# Nanobody variants against the molybdopterin synthase sulfur carrier subunit

The target was the sulfur carrier subunit of molybdopterin synthase, a small protein that supplies sulfur for molybdenum cofactor synthesis. The site lay across several of its strands and the adjoining loops, where hydrophobic side chains sat among acidic and other polar ones.

Target sequence: MFLHCKLIMNSSGCRSSEVKGNTVRTCDREECVYSRAAFMKSEVLVLYFAKSAELTGIKSETISVQSELSTLQLWQELEKLHPKLSAVRDQVVLAVRQEYVSLGDQRVILRDGDEVAIIPPLSGG

Starting nanobody: QLQLVESGGGLVQAGGSMRLSCAASRNAEDLNMGWHRQAPGKQRELVAKIIYEPTYYADSVKGRFTISRDNTKNTVYLQMNSLKVEDTAVYYCAARELLLGERYWGQGTQVTVSS

Backbone model:
Amino acid sequence: MFLHCKLIMNSSGCRSSEVKGNTVRTCDREECVYSRAAFMKSEVLVLYFAKSAELTGIKSETISVQSELSTLQLWQELEKLHPKLSAVRDQVVLAVRQEYVSLGDQRVILRDGDEVAIIPPLSGG
Amino acid sequence: QLQLVESGGGLVQAGGSMRLSCAASRNAEDLNMGWHRQAPGKQRELVAKIIYEPTYYADSVKGRFTISRDNTKNTVYLQMNSLKVEDTAVYYCAARELLLGERYWGQGTQVTVSS
């Protein structure tokens, strides 16, 4: 969506121009570049451990997700695919590239072939 | 300790096919297994990966390369079809524990694609 630039009246500024008979608003290139980057997706491998494997019925899968997103957004994408995961939402820990990340507003950048682990607590005995 | 032994490399004409094998010294079913490659003067890059059944492929090889595993032989294969000169590289087998762990590398096997 490279033509979906916002009008920005601050230092970034936008200008209108004509391209091929259409009126095109030219915004700050950095924001237009960011808009196109926001549609980039990465193919990642998701690993489900313990209760999350039971809730999903699988140990792993390959999914396509937005390359830059918050850990909460990532979790919400997984909940869309596996609604039963909501049962462990408040208990789960995520790991990206084998490093633990907090579920919430923390942002992560996912690359093709990255691994995401879903790690709920073990059931006590 | 895990040891990985690659085999199957060599010289092939462009458009040809080749199959690489990587035998693990112990049960590898629960390991992240994959192939990387390094062309002269370039950084090592991920080519293909398999974790249980799901696979991942680099865009440059999708549709031409297939990774598979035979858990009874603790072996992972890379079937390479429609080979191009740019596929010329040393191919490395890699294995890693799923959550936390060391990555293990094979010795590498040379694949050379001639025009």
């Amino acid at each position: 969506m490279f033509l979906h630039c916002k009008l920005i009246m601050n230092s970034s500024g936008c200008r209108s121009s004509e391209v091929k008979g259409n009126t095109v608003r030219t915004c700050d290139r950095e924001e237009c570049v960011y808009s196109r980057a926001a549609f980039m997706k990465s193919e990642v491998l998701v690993l489900y451990f313990a209760k999350s494997a039971e809730l999903t019925g699988i140990k792993s899968e390959t999914i396509s997700v937005q390359s830059e997103l918050s850990t909460l957004q990532l979790w919400q994408e997984l909940e869309k695919l596996h609604p039963k995961l909501s049962a462990v939402r408040d208990q789960v820990v995520l790991a990206v590239r084998q490093e633990y990340v907090s579920l919430g507003d923390q942002r992560v950048i996912l690359r093709d072939g990255d691994e995401v682990a879903i790690i709920p607590p073990l059931s006590g005995g | 300790q895990l040891q990985l032994v690659e085999s199957g490399g060599g010289l092939v004409q462009a458009g040809g096919s080749m199959r690489l094998s990587c035998a693990a010294s112990r049960n590898a079913e629960d390991l992240n297994m994959g192939w990387h490659r390094q062309a002269p003067g370039k950084q090592r890059e991920l080519v293909a990966k398999i974790i249980y059944e799901p696979t991942y492929y680099a865009d440059s090889v999708k549709g031409r390369f297939t990774i598979s595993r035979d858990n009874t032989k603790n072996t992972v294969y890379l079937q390479m079809n429609s080979l191009k000169v740019e596929d010329t590289a040393v191919y490395y087998c890699a294995a890693r524990e799923l959550l936390l762990g060391e990555r293990y590398w094979g010795q590498g096997t040379q694949v050379t694609v001639s025009s």

All structures were computed, and each reported change in binding came from a model's assessment of the variant's interface, with nothing measured. Residues were numbered sequentially along each chain, without an antibody numbering scheme.

In the starting model, the binder's CDR2 loop ran alongside target Ser60 to Thr62 and reached Leu45, Leu47 and Glu115. CDR3 met target Phe49, Gln98 and Ile119, while CDR1 made a hydrogen bond to target Glu115. Each round introduced mutations into the best design so far, called the parent.

## CDR2 and the strand at target Ser60

Round 1 combined I51N and Y56L in CDR2 and gave a large predicted loss, so the starting design remained the parent. Binder Ile51 had rested against target Leu45, Leu47 and Glu115 and made a backbone hydrogen bond to Ser60. Binder Tyr56 had covered target Glu43, Asp112 and Gly113. The variant could not be placed reliably on the target, leaving its contacts unknown. A polar amide beside leucines and the removal of a broad aromatic ring were both plausible costs, but the round did not separate them.

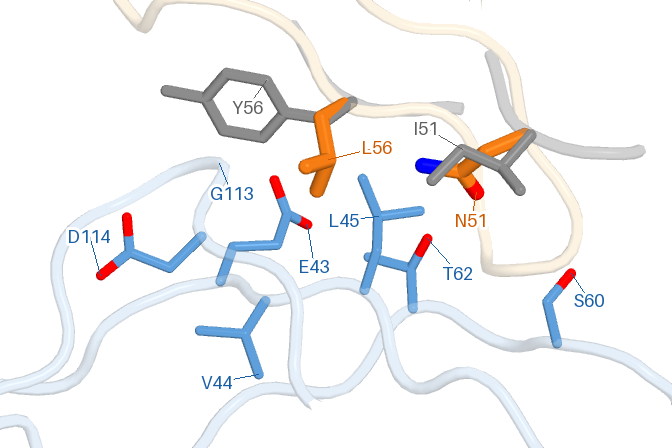
I51N and Y56L laid onto the parent's pose near target Glu43, Leu45, Ser60 and Gly113, with old side chains in gray, new ones in orange and target residues in blue. Dashes in these pictures mark polar contacts in a single prediction; a bond that most other predictions lack is treated as absent in the text.

Round 2 tested P54A in CDR2, which produced a large predicted gain and became the parent. Binder Pro54 had lain against target Ser60 and Glu61. Alanine kept that packing and added a backbone hydrogen bond to Ser60. Proline has no amide hydrogen to donate, so its replacement probably let the binder backbone pair more fully with the target strand. Elsewhere, binder Tyr52 gained contact with target Ser60 and binder Arg96 formed a salt bridge with target Glu115, while binder Leu98 lost its backbone hydrogen bond to target Gln98.

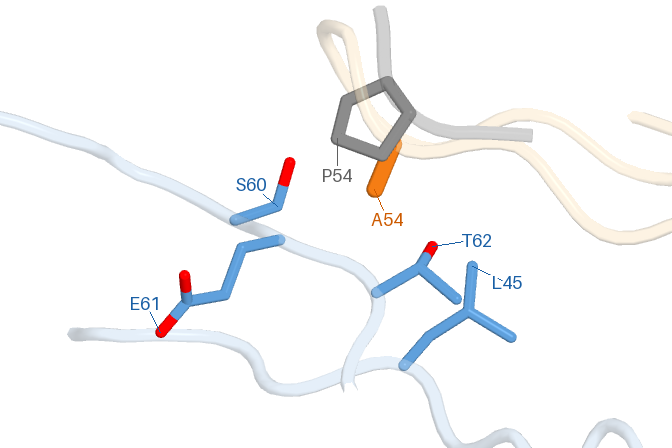
P54A beside target Leu45, Ser60, Glu61 and Thr62.

In round 3, the neighbouring mutation E53Y led to a large predicted loss and was dropped. Binder Glu53 had only grazed target Ser60, yet the tyrosine variant had no dependable modelled position on the target. So faint an original contact did not explain the result, although a bulky ring might have disturbed the loop beside the paired backbones.

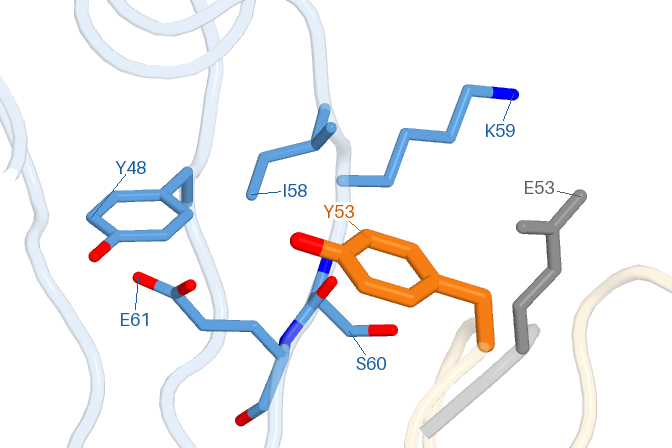
E53Y laid onto the parent's pose, with target Tyr48, Ile58, Lys59, Ser60 and Glu61.

## CDR3, CDR1 and the surface around target Gln98 and Glu115

Round 4 introduced G101P in CDR3 for a predicted gain, and the mutation was carried forward. Binder Gly101 had made no consistent contact, and proline only brushed target Gln98. New packing therefore seemed an unlikely cause. Replacing a flexible glycine may instead have steadied the loop in a shape suited to the site.

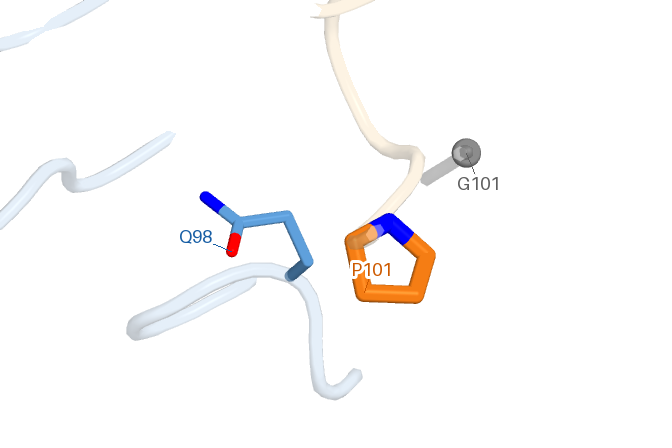
G101P near target Gln98, with the previous binder laid onto the new pose.

A28I in CDR1, tested in round 5, left predicted binding about the same and was not kept. Neither alanine nor isoleucine engaged the target steadily, so the added hydrophobic bulk apparently had nothing there to rest against.

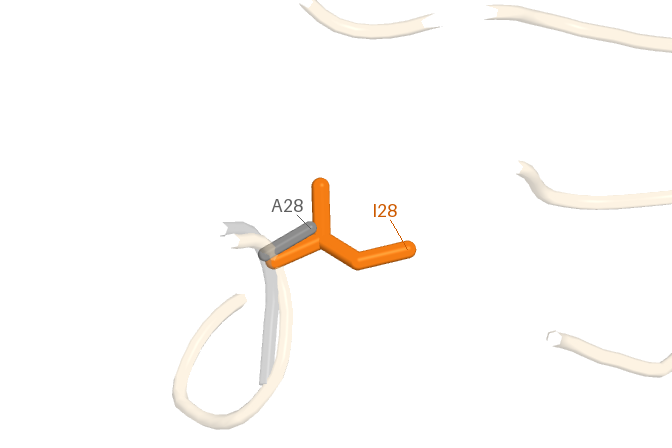
A28I, with no target residue near enough to be drawn.

Round 6 made L99F in CDR3, and the result was a predicted loss. Binder Leu99 had sat against target Phe49 and Ile119, and phenylalanine touched the same residues, while binder Lys49 lost its packing against target Glu115. The larger, rigid ring may have fitted this hydrophobic patch less comfortably, though the contacts offered no clear explanation. The parent kept its leucine.

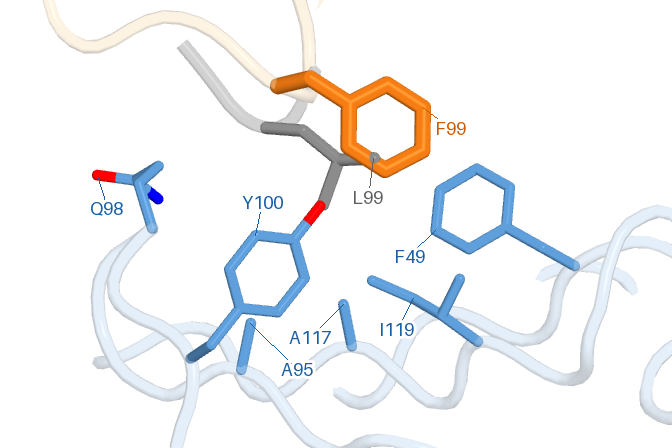
L99F among target Phe49, Ala95, Gln98, Tyr100, Ala117 and Ile119.

Round 7 paired N32A in CDR1 with R103P in CDR3, yielding a predicted gain, and both entered the parent. Binder Asn32 had formed a hydrogen bond to target Glu115, which alanine scarcely reached. Binder position 103 had no lasting target contact as either arginine or proline. Binder Lys49 also lost packing against target Gly113 and Glu115, so the contact changes did not account for the gain. Proline might have constrained CDR3, or alanine might have eased crowding near the glutamate, but neither mutation could be credited alone.

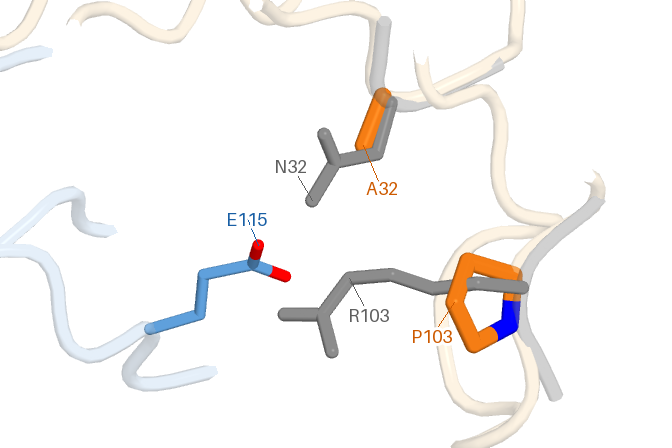
N32A and R103P, shown with target Glu115.

In round 8, R96H in CDR3 made no appreciable difference to predicted binding, and arginine was retained. Binder Arg96 had leaned on target Gln98 and formed a salt bridge with Glu115, whereas histidine made a hydrogen bond to that glutamate. Binder Pro101 also settled against target Gln98, and binder Asp59 was no longer close to the like charge of target Asp112. The hydrogen bond and these shifts may together have offset the missing salt bridge.

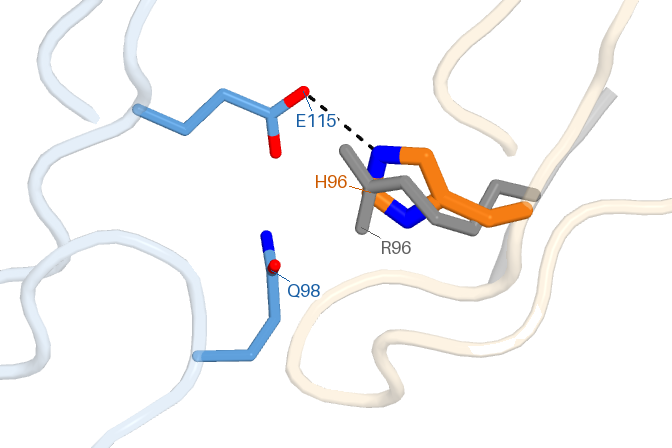
R96H with target Gln98 and Glu115.

Round 9 combined L100G and P101I in CDR3 and came out about level in predicted binding, leaving the parent in place. Both binder positions only skimmed target Gln98, before and after. Unless the mutations cancelled each other, neither the leucine side chain nor the proline ring was essential. Branched isoleucine also restricts a backbone more than glycine does, which fitted the reading of round 4.

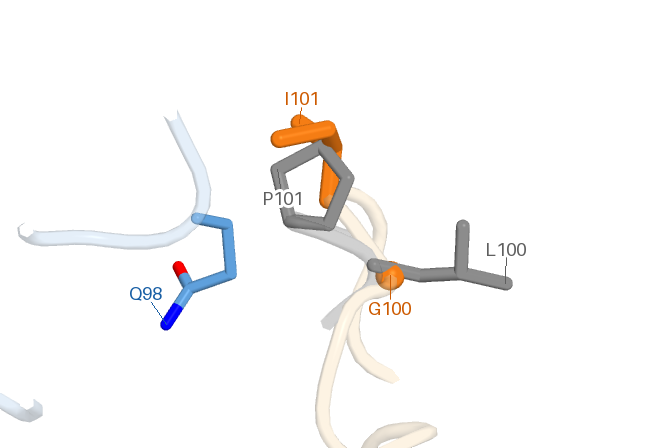
L100G and P101I near target Gln98.

## CDR contacts from target Leu45 to the Phe49 patch

Round 10 returned to CDR2 with A54F, which brought a predicted loss and was set aside. Binder Ala54 had contacted target Ser60 and Glu61, with a backbone hydrogen bond to the serine. Phenylalanine lay against target Leu45 and Gly113 instead. The backbone hydrogen bonds from binder Ile51 to target Ser60 and from binder Thr55 to target Thr62 disappeared, as did the packing of Ile51 against target Leu47.

A new salt bridge between binder Asp30 and target Lys59, and new contact between binder Tyr52 and target Leu47, evidently did not compensate. Taken with round 2, this suggested that strand pairing needed both a free backbone amide and a small side chain at binder position 54.

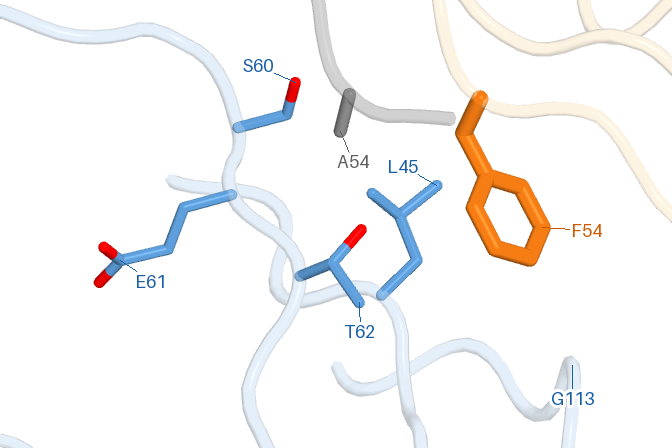
A54F with target Leu45, Ser60, Glu61, Thr62 and Gly113.

R96W in CDR3 followed in round 11 and registered a predicted loss, so the parent was unchanged. Tryptophan traded the arginine's salt bridge with target Glu115 for a hydrogen bond and gave up the packing against Gln98. Binder Lys49 meanwhile gained packing against target Leu45, Gly113 and Glu115. Histidine had made the same trade without a net cost, so the bulk of tryptophan was a likelier cause than the loss of charge alone.

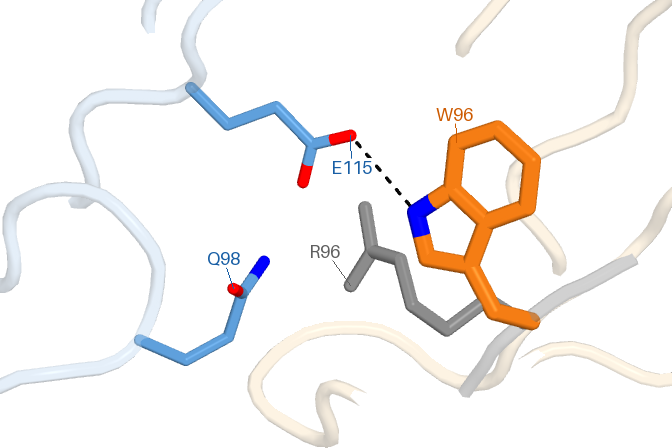
R96W with target Gln98 and Glu115.

Round 12 tested Y56F in CDR2, with essentially no predicted change, and tyrosine stayed. Both rings covered target Glu43, Leu45, Asp112 and Gly113. The aromatic surface thus appeared to provide the contact, with little contribution from the hydroxyl group.

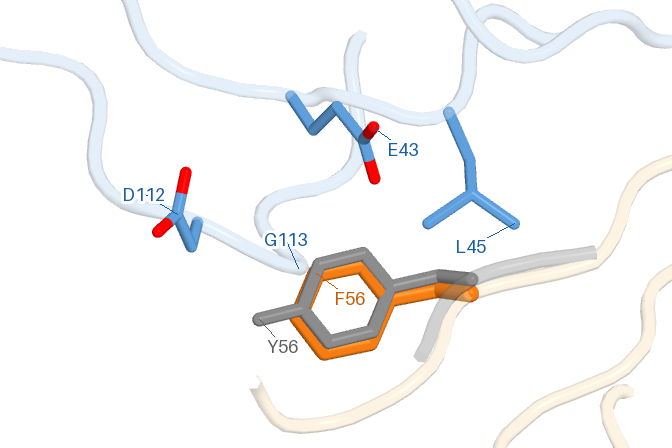
Y56F beside target Glu43, Leu45, Asp112 and Gly113.

In round 13, E97D and L100G in CDR3 gave neither a predicted gain nor a loss and were not adopted. Binder position 97 had no stable target contact with either acidic side chain, and position 100 remained at the fringe of target Gln98. Binder Lys49 picked up packing against target Leu45. As in round 9, the side chain of binder Leu100 seemed dispensable.

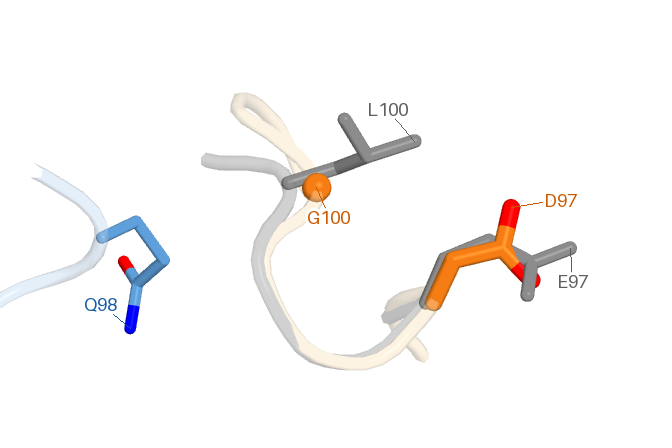
E97D and L100G, shown with target Gln98.

Round 14 joined K49R in CDR2 to L99V in CDR3, and a predicted loss followed. Like binder Lys49, arginine formed a salt bridge with target Glu115 and a hydrogen bond to the backbone of Gly113, and it added contact with Leu45. Valine at binder position 99 still met target Phe49 but no longer reached Ile119. Either the larger cation or the shorter, branched side chain could have been responsible, and neither was carried forward.

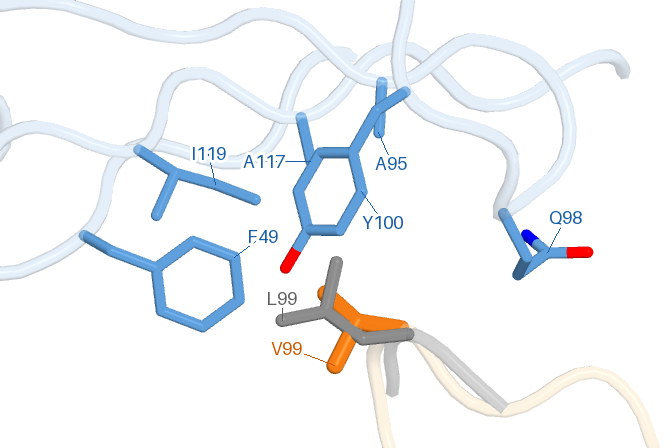
L99V among target Phe49, Ala95, Gln98, Tyr100, Ala117 and Ile119.

With L99H in round 15, predicted binding held roughly steady, and the parent was retained. Histidine gave up the leucine's packing against target Phe49 and Ile119 and made only glancing contact with Gln98. In CDR2, binder Glu53 gained a backbone hydrogen bond to target Ser60, which may have compensated. Hydrophobic contact at binder position 99 was therefore a poor guide to the outcome, since phenylalanine had kept it and fared worse.

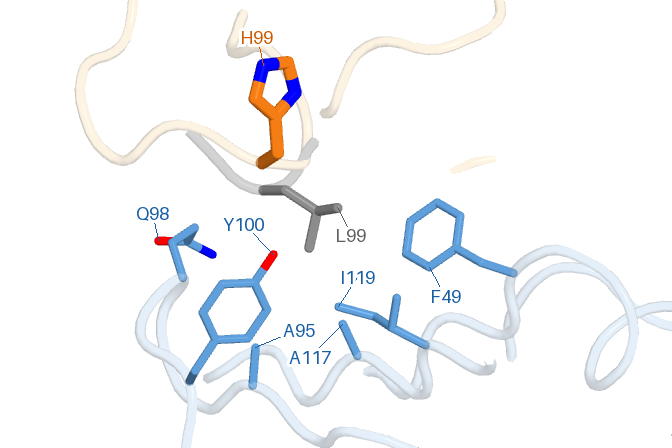
L99H among target Phe49, Ala95, Gln98, Tyr100, Ala117 and Ile119.

Round 16 combined A32H in CDR1 with Y52D in CDR2, incurred a large predicted loss and was discarded. Binder His32 packed against target Glu115 and made a hydrogen bond to it, where alanine had hardly touched. Binder Tyr52 had lain along target Lys59 and Ser60, whereas aspartate made only a hydrogen bond to the serine. Losing the ring, adding negative charge near a largely acidic site and crowding target Glu115 were all possible causes that the paired mutations left unresolved.

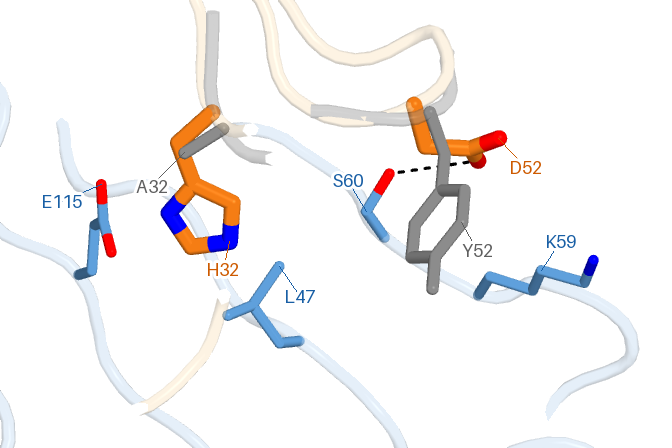
A32H and Y52D with target Leu47, Lys59, Ser60 and Glu115.

## The whole interface

The best design overall came from round 7. It carried N32A, P54A, G101P and R103P, had a confidently modelled interface and showed a large predicted gain over the start.

Final nanobody: QLQLVESGGGLVQAGGSMRLSCAASRNAEDLAMGWHRQAPGKQRELVAKIIYEATYYADSVKGRFTISRDNTKNTVYLQMNSLKVEDTAVYYCAARELLLPEPYWGQGTQVTVSS

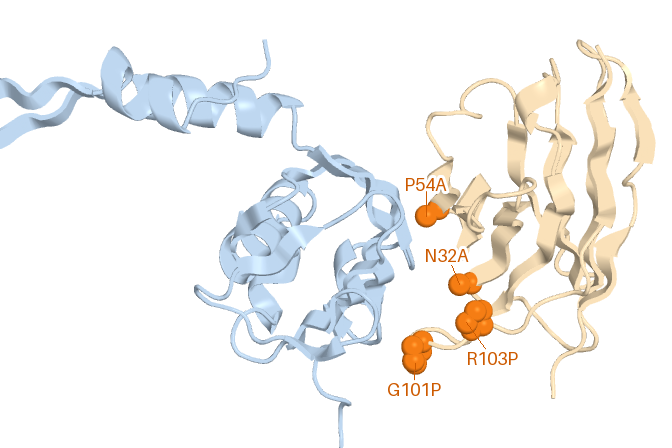
The whole final complex, with the target in pale blue, the binder in pale orange and side chains that differ from the start as orange spheres.

The predictions favored a binder whose CDR2 paired with target Ser60 and Thr62 through backbone hydrogen bonds at binder positions 51, 54 and 55. The clearest preference was for a small residue other than proline at 54. Around it, the best design kept hydrophobic Ile51 against target Leu45 and Leu47, and aromatic rings at binder positions 52 and 56, with either tyrosine or phenylalanine serving at 56. The cost of giving up that hydrophobic or aromatic character was seen only in paired mutations.

Target Glu115 was met by binder Lys49 and Arg96, with histidine tolerated at 96, and target Glu43 by binder Lys62 in the framework. Binder Leu98 and Leu99 covered the patch at target Phe49, although histidine was also tolerated at 99. Away from the main contacts, the predictions favored proline over glycine at binder position 101, and Ala32 together with Pro103. They disfavored bulky aromatic replacements at binder positions 53, 54, 96 and 99, as well as the pairs I51N with Y56L, K49R with L99V, and A32H with Y52D.